Interviewer: The target is UPF0102 protein HN454_06650, from Gammaproteobacteria: MKQKAEQTSIAGQQAEQAASLFLQQQGYTLLDQNYRFKGGEIDLILRNNKRLLFAEVRMRNNPHYGDGAESVTYAKQRRISRTALHYLQRHPQFDAYDLRFDVLSATHDGQQYQFNWFKEAFWPGDN

The starting binder is a nanobody of 121 residues: QVQLVESGGALVQPGGSLRLSCAASGFTSSSDPYRWYRQAPGKEREWVAGISGRRHFTKYEDSVKGRFTISRDDARNTVYLQMNSLKPEDTAVYYCAKLVRRPDDTVKVYWGQGTQVTVSS

Computed backbone of the complex, before any changes:
């Protein structure tokens, strides 16, 4: 039980690192990862031009499903949103940035990670 | 059976206007948020505009701000994208997405089939 949960956590960390590299290849600059506030966590925080991206990375075991963006619950969205607002309070240089909340669904084909990127997956207060 | 159907795509000249529609049928909720996306050949699907479930908030990608307007008519279960001052780079298949909250608190994203917009001289 503990070894399986520990291996799942390691696989999740590997998916997050691969997602970070994928997004950086898309022109984003990584600012922070695993940023936490009051029980919420943001997997990746990046910027590109005047865009501040908060990305949630989800691991999928079945590559036959199409769009995986629907896996983030409203409760999780609220926690991510609150955590993102705290990040902005601490980093006022981003006040004028366009905020994005995206979901990346990762699948591993045995050699590398593949990502389904759902842009603008949710907004603060949309719930 | 739920369905989203986009319509209104056409061939127009630069500077022209189009109004896209996305008609939703079979859904039990009419207050869910909508998004418009677009995809040009060989490119990733890009977000264009969105409207909240309460119709209080709209948001636009920078390249379309001031030119595109999203709106909704909940009585007709339809969302619209008014596109003005069209440019060749707006050429794409435009997709409507409805973000439906499920009983288990997850979000299910429903997509339409898309409607082609071509802006060419």
């Amino acid at each position: 039980m503990k070894q399986k949960a520990e291996q799942t956590s390691i696989a999740g960390q590997q998916a997050e690192q691969a997602a970070s590299l994928f997004l950086q290849q898309q022109g984003y600059t990584l600012l922070d990862q695993n940023y936490r506030f009051k029980g919420g966590e943001i997997d990746l925080i990046l910027r590109n031009n005047k865009r501040l991206l908060f990305a949630e990375v989800r691991m999928r075991n079945n590559p036959h499903y199409g769009d995986g963006a629907e896996s983030v619950t409203y409760a999780k969205q609220r926690r991510i949103s609150r955590t993102a607002l705290h990040y902005l309070q601490r980093h006022p240089q981003f006040d004028a940035y366009d905020l994005r909340f995206d979901v990346l669904s990762a699948t591993h084909d045995g050699q590398q990670y593949q990502f389904n990127w759902f842009k603008e997956a949710f907004w603060p207060g949309d719930n | 059976q739920v369905q989203l159907v986009e319509s209104g795509g056409a061939l127009v000249q630069p500077g022209g206007s189009l109004r896209l529609s996305c008609a939703a049928s079979g859904f039990t909720s009419s207050s869910d948020p909508y998004r418009w996306y677009r995809q040009a050949p060989g490119k990733e699907r890009e977000w264009v505009a969105g409207i909240s479930g309460r119709r209080h908030f709209t948001k636009y990608e920078d390249s379309v701000k001031g030119r595109f307007t999203i709106s909704r008519d909940d009585a007709r279960n339809t969302v619209y994208l008014q596109m003005n001052s069209l440019k060749p780079e707006d050429t794409a298949v435009y997709y409507c997405a409805k973000l439906v909250r499920r009983p288990d608190d997850t979000v299910k994203v429903y997509w339409g089939q898309g409607t082609q917009v071509t802006v060419s001289s």

Where do they meet, numbering sequentially along each chain rather than by an antibody scheme?

Designer: The binder's framework, CDR1 and CDR2 lie mainly against the target's C-terminal stretch, including Phe118, Glu120, Trp123 and Asp126, while CDR3 reaches target Thr73 and Tyr74. Every structure here is predicted, and each outcome is computed from those structures rather than measured.

Interviewer: What does p.Val109Leu do in the first round?

Designer: Binder Val109, in CDR3, rests against target Phe118. With leucine, the modelled interaction gets weaker. No reliable pose emerges, so the contacts cannot say why, and valine stays.

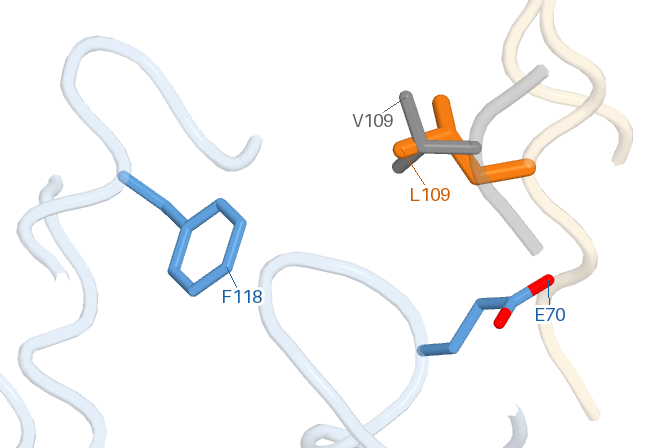
Binder p.Val109Leu, with the old side chain gray, the new one orange, and target Glu70 and Phe118 blue. Here and below, any dashes link polar atoms that lie close in one sampled model; some don't hold up in repeat predictions, and the text doesn't count them.

Interviewer: What about p.Pro33Arg/p.Lys108Glu?

Designer: Binder Pro33 in CDR1 touches target Asp126, while Lys108 in CDR3 has no steady partner. The modelled interaction gets much stronger, making this the best design so far. Arg33 forms a salt bridge with Asp126, and packs against and hydrogen-bonds to target Tyr74. Binder Arg35 and Gly53 also gain hydrogen bonds to the target backbone. A long, positive side chain beside an aspartate is the likely benefit, though the two substitutions arrive together.

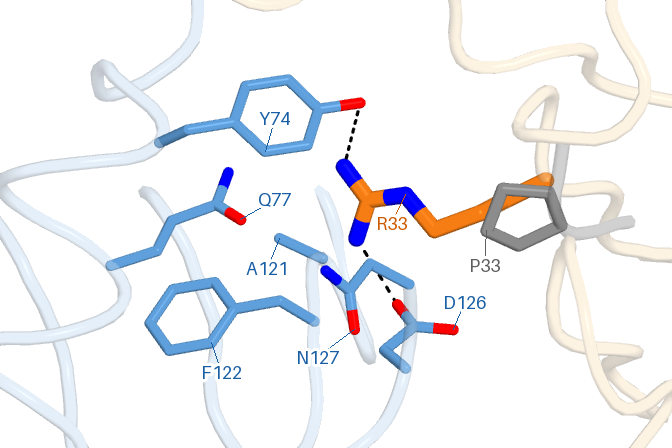
Binder p.Pro33Arg with target Tyr74, Gln77, Asp126 and Asn127.

Interviewer: And adding p.Leu99Gln?

Designer: Binder Leu99 in CDR3 lies against target Phe118. The substitution strengthens the modelled interaction and is carried forward. Glutamine keeps that packing and adds a hydrogen bond to the backbone of target Ala121, which leucine's hydrocarbon side chain cannot make. That probably explains the gain.

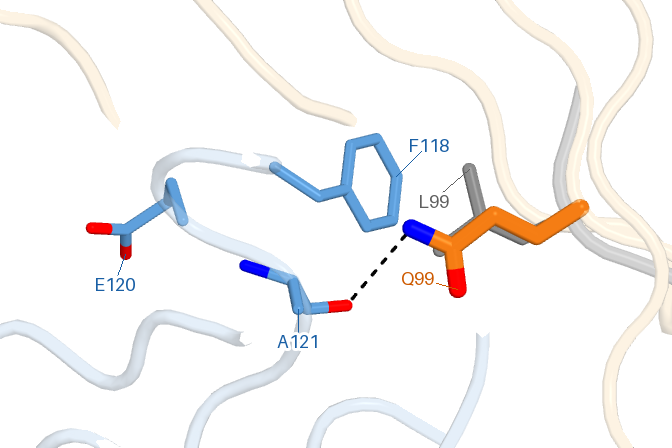
Binder p.Leu99Gln with target Phe118, Glu120 and Ala121.

Interviewer: How does p.Phe57Arg/p.Val109Leu fare?

Designer: Phe57 in CDR2 grazes target Trp123 and Gly125, and binder Val109 sits on target Phe118. The modelled interaction is much weaker than in the best design so far. There is no dependable pose, and the effects of the two substitutions cannot be separated.

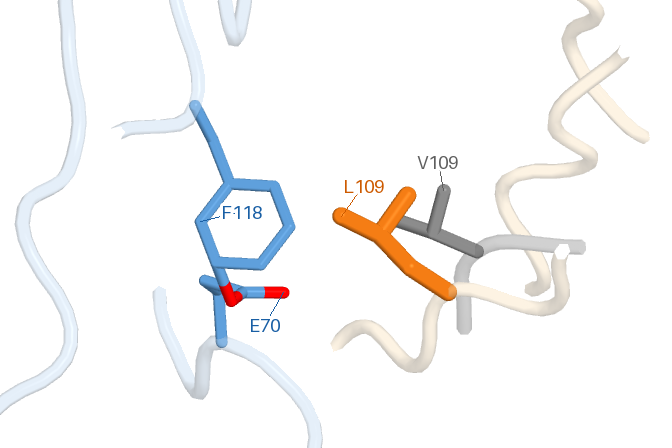
Binder p.Val109Leu with target Glu70 and Phe118.

Interviewer: What happens with p.Arg33Pro/p.Arg102Gln/p.Glu108Lys?

Designer: Binder Arg33 now packs against target Tyr74, pairs with Asp126 and hydrogen-bonds to Gln77 and Asn127. In CDR3, Arg102 brushes target Gly68, and binder Glu108 has no steady contact. This round weakens the modelled interaction greatly. Proline keeps only packing against Asp126, the pose shifts, and binder Arg35 loses its own salt bridge to that aspartate. Losing this charge pairing is a plausible cause, although three positions change.

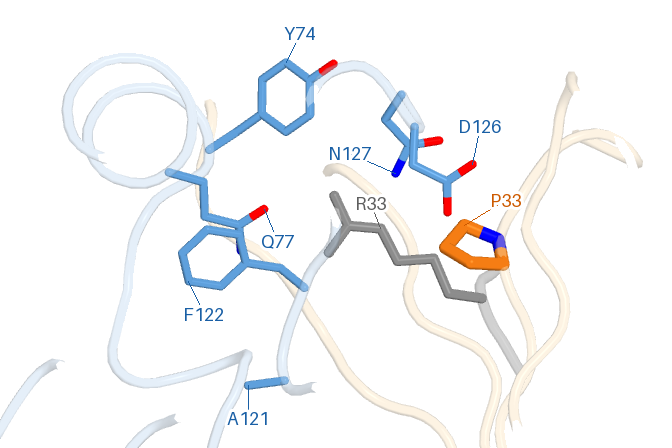
Binder p.Arg33Pro with target Tyr74, Gln77, Asp126 and Asn127.

Interviewer: And p.Arg33Asn/p.Glu108Asp?

Designer: Binder Arg33 links target Tyr74 and Asp126, while binder Glu108 holds nothing steadily. The modelled interaction gets much weaker, with no trustworthy pose. Asparagine can hydrogen-bond, but presumably misses arginine's reach and charge. A contribution from position 108 remains possible.

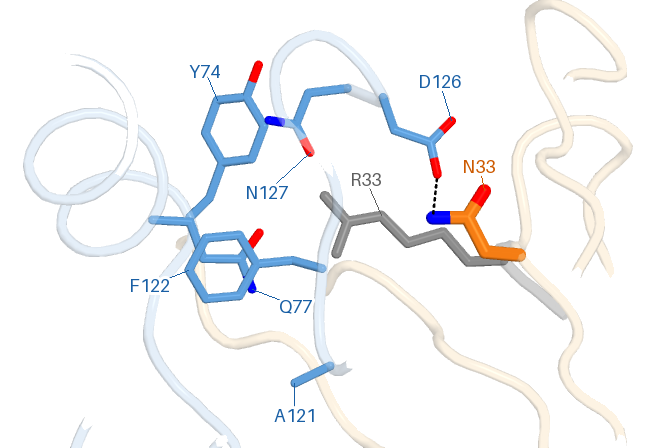
Binder p.Arg33Asn with target Tyr74, Gln77, Asp126 and Asn127.

Interviewer: What does p.Arg101Tyr do?

Designer: Arg101 in CDR3 leans on target Tyr74 and sits near the like charge of target Arg78. With tyrosine comes a much weaker modelled interaction. It still packs against Tyr74, but binder Asp105 loses its contact with target Thr73 and a hydrogen bond to the Tyr74 backbone. Disturbing the nearby loop may cost more than removing the repulsion gains.

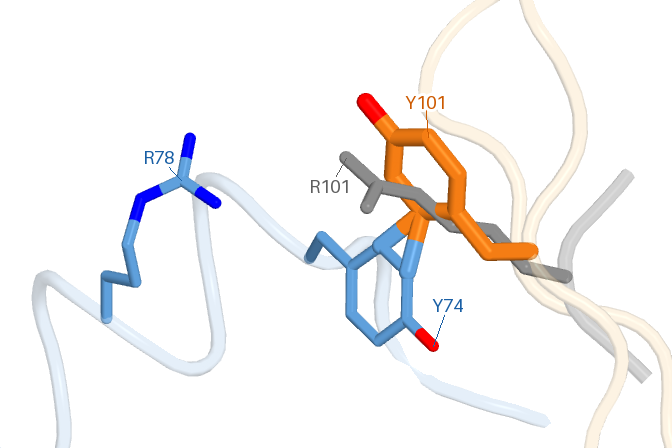
Binder p.Arg101Tyr with target Tyr74 and Arg78.

Interviewer: How about p.Arg33Thr/p.Gln99Ser?

Designer: Binder Arg33 pairs with target Asp126, and binder Gln99 engages target Phe118 and Ala121. The modelled interaction weakens sharply, and the complex cannot be placed with confidence. Both replacements are polar but short, so either may fail to reach the old partners.

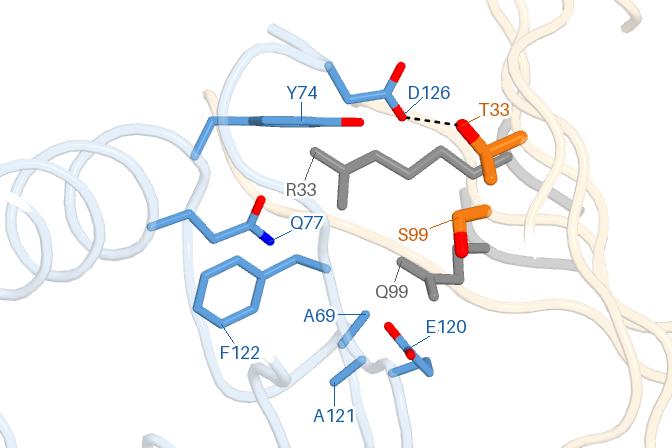
Binder p.Arg33Thr/p.Gln99Ser with target Tyr74, Gln77, Ala121 and Asp126.

Interviewer: And p.Asp105Val/p.Glu108Trp?

Designer: Asp105 in CDR3 packs against target Thr73 and Tyr74 and hydrogen-bonds to the target backbone at Tyr74 and Ala75. Binder Glu108 has no regular partner. The modelled interaction becomes far weaker, leaving no reliable pose. Valine's side chain cannot accept hydrogen bonds, which may matter, but so may the bulky tryptophan.

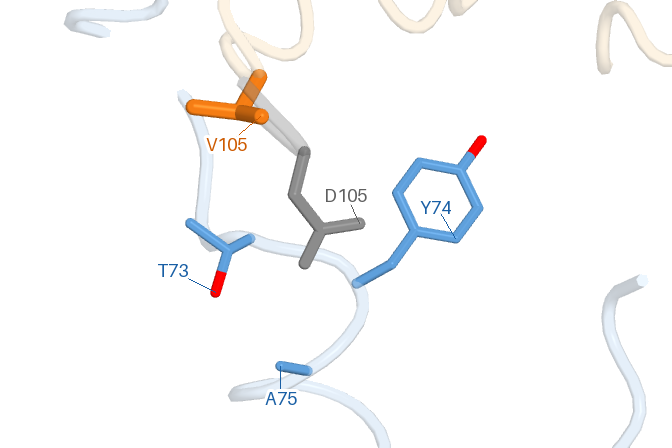
Binder p.Asp105Val laid onto the earlier design's pose, with target Thr73, Tyr74 and Ala75.

Interviewer: What about p.Arg33His alone?

Designer: Binder Arg33 reaches target Tyr74, Gln77, Asp126 and Asn127. Histidine leaves the modelled interaction much weaker and the pose uncertain. This round isolates position 33. Histidine is shorter and mostly uncharged at neutral pH, which supports the inference that length and positive charge matter here.

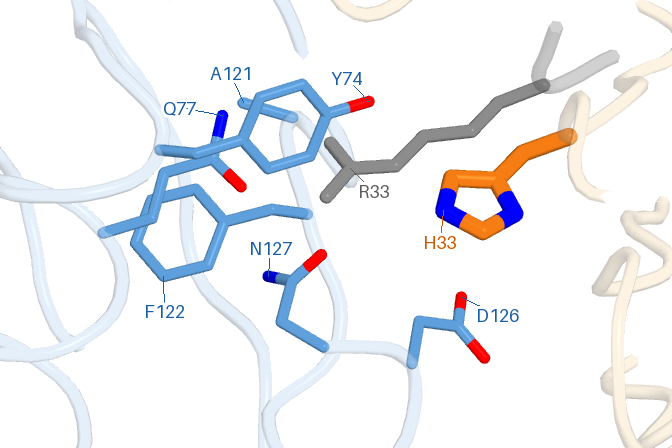
Binder p.Arg33His with target Tyr74, Gln77, Asp126 and Asn127.

Interviewer: What comes of p.Val109Lys?

Designer: Binder Val109 contacts target Phe118. The modelled interaction gets weaker. Lysine finds a salt bridge with target Asp67, and CDR3 gains contacts with target Glu70, but the pose shifts. Binder Arg35 loses hydrogen bonds to the backbone of target Glu120 and Ala121, and binder Tyr37 leaves Phe118. The new contacts apparently do not repay those losses.

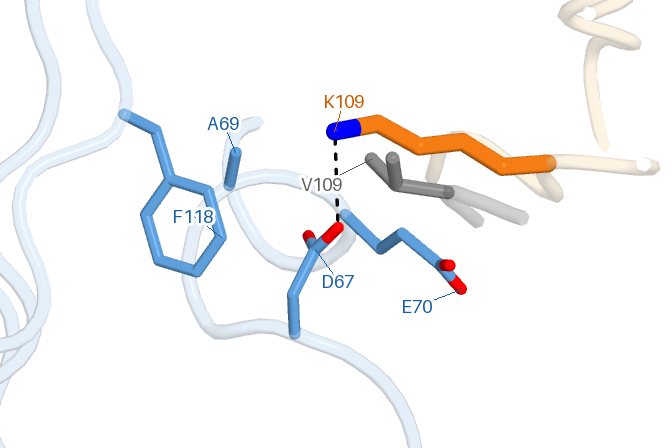
Binder p.Val109Lys with target Asp67, Glu70 and Phe118.

Interviewer: And p.His56Gly/p.Val100Ser/p.Val109Leu?

Designer: Neither His56 in CDR2 nor Val100 in CDR3 touches the target steadily, while Val109 rests on target Phe118. The modelled interaction gets stronger, and this becomes the best design so far. Leu109 keeps Phe118 and adds packing and a backbone hydrogen bond with target Glu70. Binder Arg102 forms a salt bridge with Glu70, and binder Val107 pairs with its backbone. Ser100 skims target Tyr74, and Gly56 has no steady partner.

Leucine alone weakens the modelled interaction in the starting design, so its effect seems to depend on context. Serine or glycine may help the loops accommodate it, but neither is tested separately.

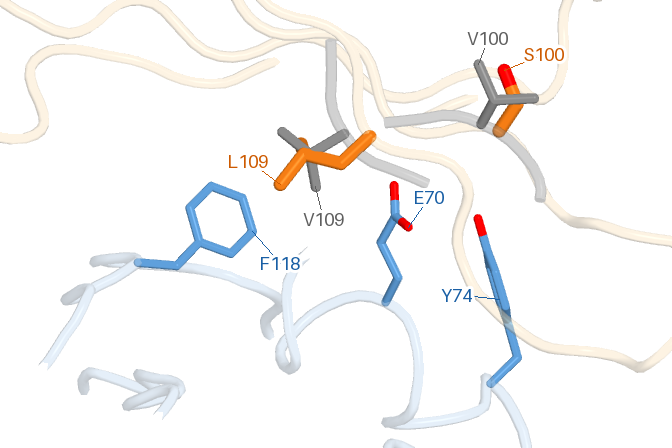
Binder p.Val100Ser/p.Val109Leu with target Glu70, Tyr74 and Phe118.

Interviewer: How does p.Arg54Trp fare?

Designer: Arg54 in CDR2 only brushes target Asn127. The modelled interaction is far weaker with tryptophan, and no convincing pose appears. That faint original contact does not explain so large a loss.

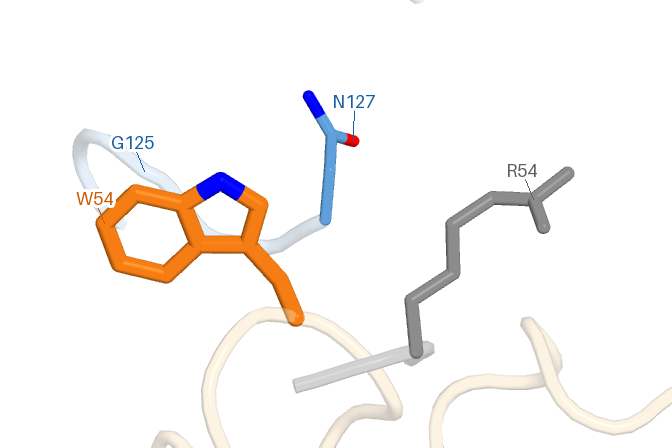
Binder p.Arg54Trp laid onto the earlier design's pose, with target Gly125 and Asn127.

Interviewer: What about p.Gln99Phe/p.Ser100Trp/p.Asp104Ser?

Designer: All three are in CDR3. Gln99 contacts target Phe118 and the Ala121 backbone, while Ser100 and Asp104 lightly touch target Tyr74 and Thr73, respectively. Together the substitutions make the modelled interaction much weaker, without a dependable pose. Phenylalanine cannot supply glutamine's hydrogen bond, and two large rings may crowd the loop, but no single cause is established.

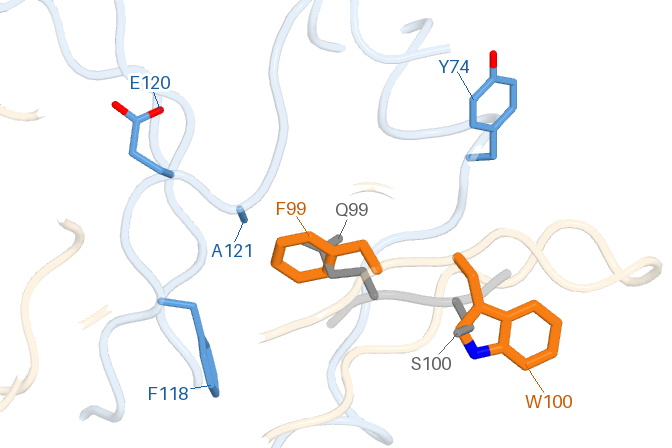
Binder p.Gln99Phe/p.Ser100Trp with target Tyr74, Phe118 and Ala121.

Interviewer: And p.Arg54Tyr/p.Arg102Lys/p.Asp105Glu?

Designer: On the binder, Arg54 grazes target Asn127, Arg102 pairs with target Glu70, and Asp105 holds the target from Thr73 to Ala75. The result is a weaker modelled interaction. Tyr54 still grazes Asn127, but Lys102 loses the salt bridge, and Glu105 keeps only the backbone pairing with target Tyr74. Both retain their charge, which suggests that side-chain length and shape matter too.

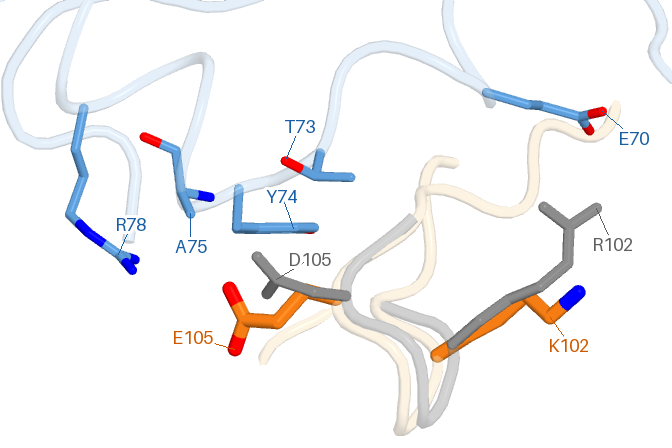
Binder p.Arg102Lys/p.Asp105Glu with target Glu70, Thr73, Tyr74 and Ala75.

Interviewer: What does p.Arg33Ser/p.Arg54Leu do?

Designer: Binder Arg33 has its network around target Asp126, and binder Arg54 just reaches target Asn127. The modelled interaction weakens greatly, and the pose is unresolved. Serine's short, neutral side chain fits the pattern at position 33, though losing Arg54 could also contribute.

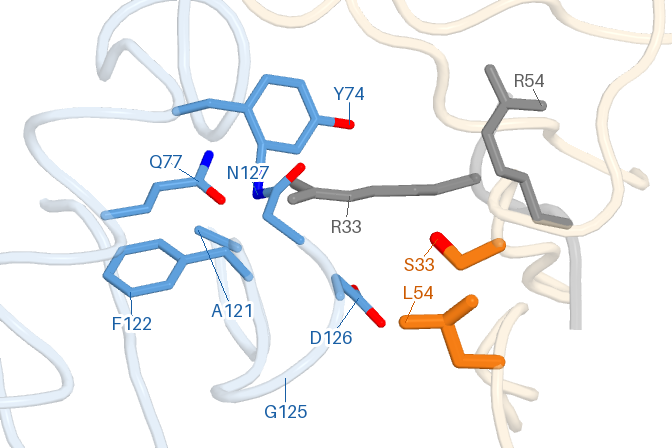
Binder p.Arg33Ser/p.Arg54Leu with target Tyr74, Gln77, Asp126 and Asn127.

Interviewer: How about p.Thr106Arg?

Designer: Thr106 in CDR3 makes glancing contact with target Glu70, Thr73 and Tyr74. The modelled interaction is essentially unchanged, so threonine stays. Arg106 packs against target Ser71 while binder Arg102 loses its salt bridge with Glu70, and the two effects may cancel.

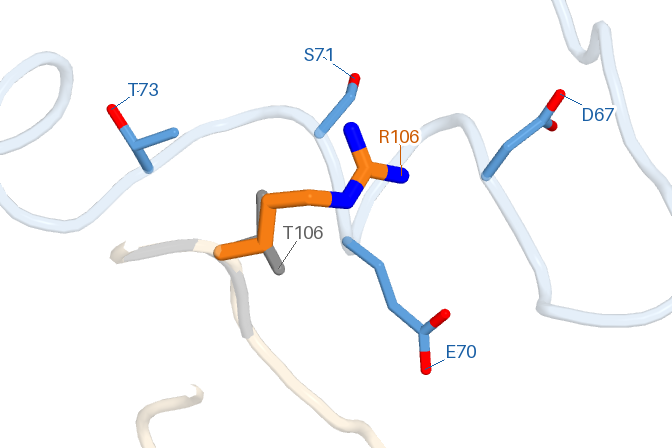
Binder p.Thr106Arg with target Asp67, Glu70, Ser71 and Thr73.

Interviewer: Which design is best overall?

Designer: The one carrying p.Pro33Arg/p.His56Gly/p.Leu99Gln/p.Val100Ser/p.Lys108Glu/p.Val109Leu. Its modelled interaction is much stronger than the starting design's, and its interface is confidently predicted.

Its sequence is: QVQLVESGGALVQPGGSLRLSCAASGFTSSSDRYRWYRQAPGKEREWVAGISGRRGFTKYEDSVKGRFTISRDDARNTVYLQMNSLKPEDTAVYYCAKQSRRPDDTVELYWGQGTQVTVSS

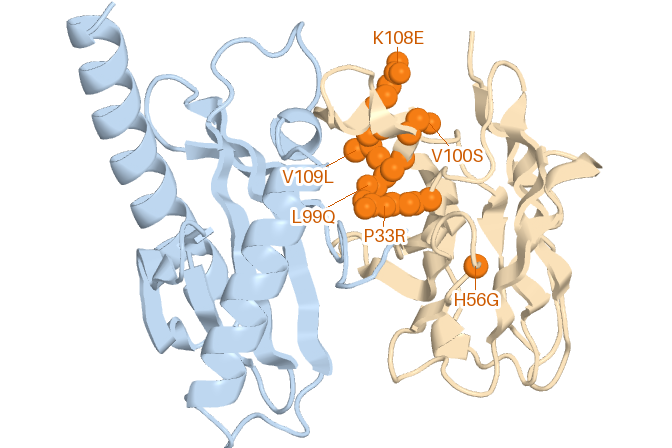
The whole final complex, with the target pale blue, the binder pale orange and side chains that differ from the start as orange spheres.

Interviewer: So what does this target want from a binder?

Designer: The predictions favor long, positive side chains around target Asp126, supplied by binder Arg33 and Arg35. They favor packing around target Phe118, from binder Tyr37, Gln99, Leu109 and Trp111, with the glutamine's amide also reaching the backbone of target Ala121. Leu109 is favored only in the company of binder Gly56 and Ser100, and binder positions 35, 37 and 111 are never varied, so their roles rest on contacts alone.

Elsewhere in CDR3, the predictions favor a short hydrogen-bond acceptor, Asp105, against the target backbone around Tyr74 and Ala75, along with Arg101 on target Tyr74 and Arg102 paired with target Glu70.

They disfavor shorter, neutral residues at binder position 33, tryptophan at 54, tyrosine at 101 and lysine at 109. Large rings at 99 and 100 and same-charge swaps at 102 and 105 also look unfavorable, though only combinations test them. On this surface, the predictions favor adding a contact while keeping the existing hydrogen bonds to the target backbone in place.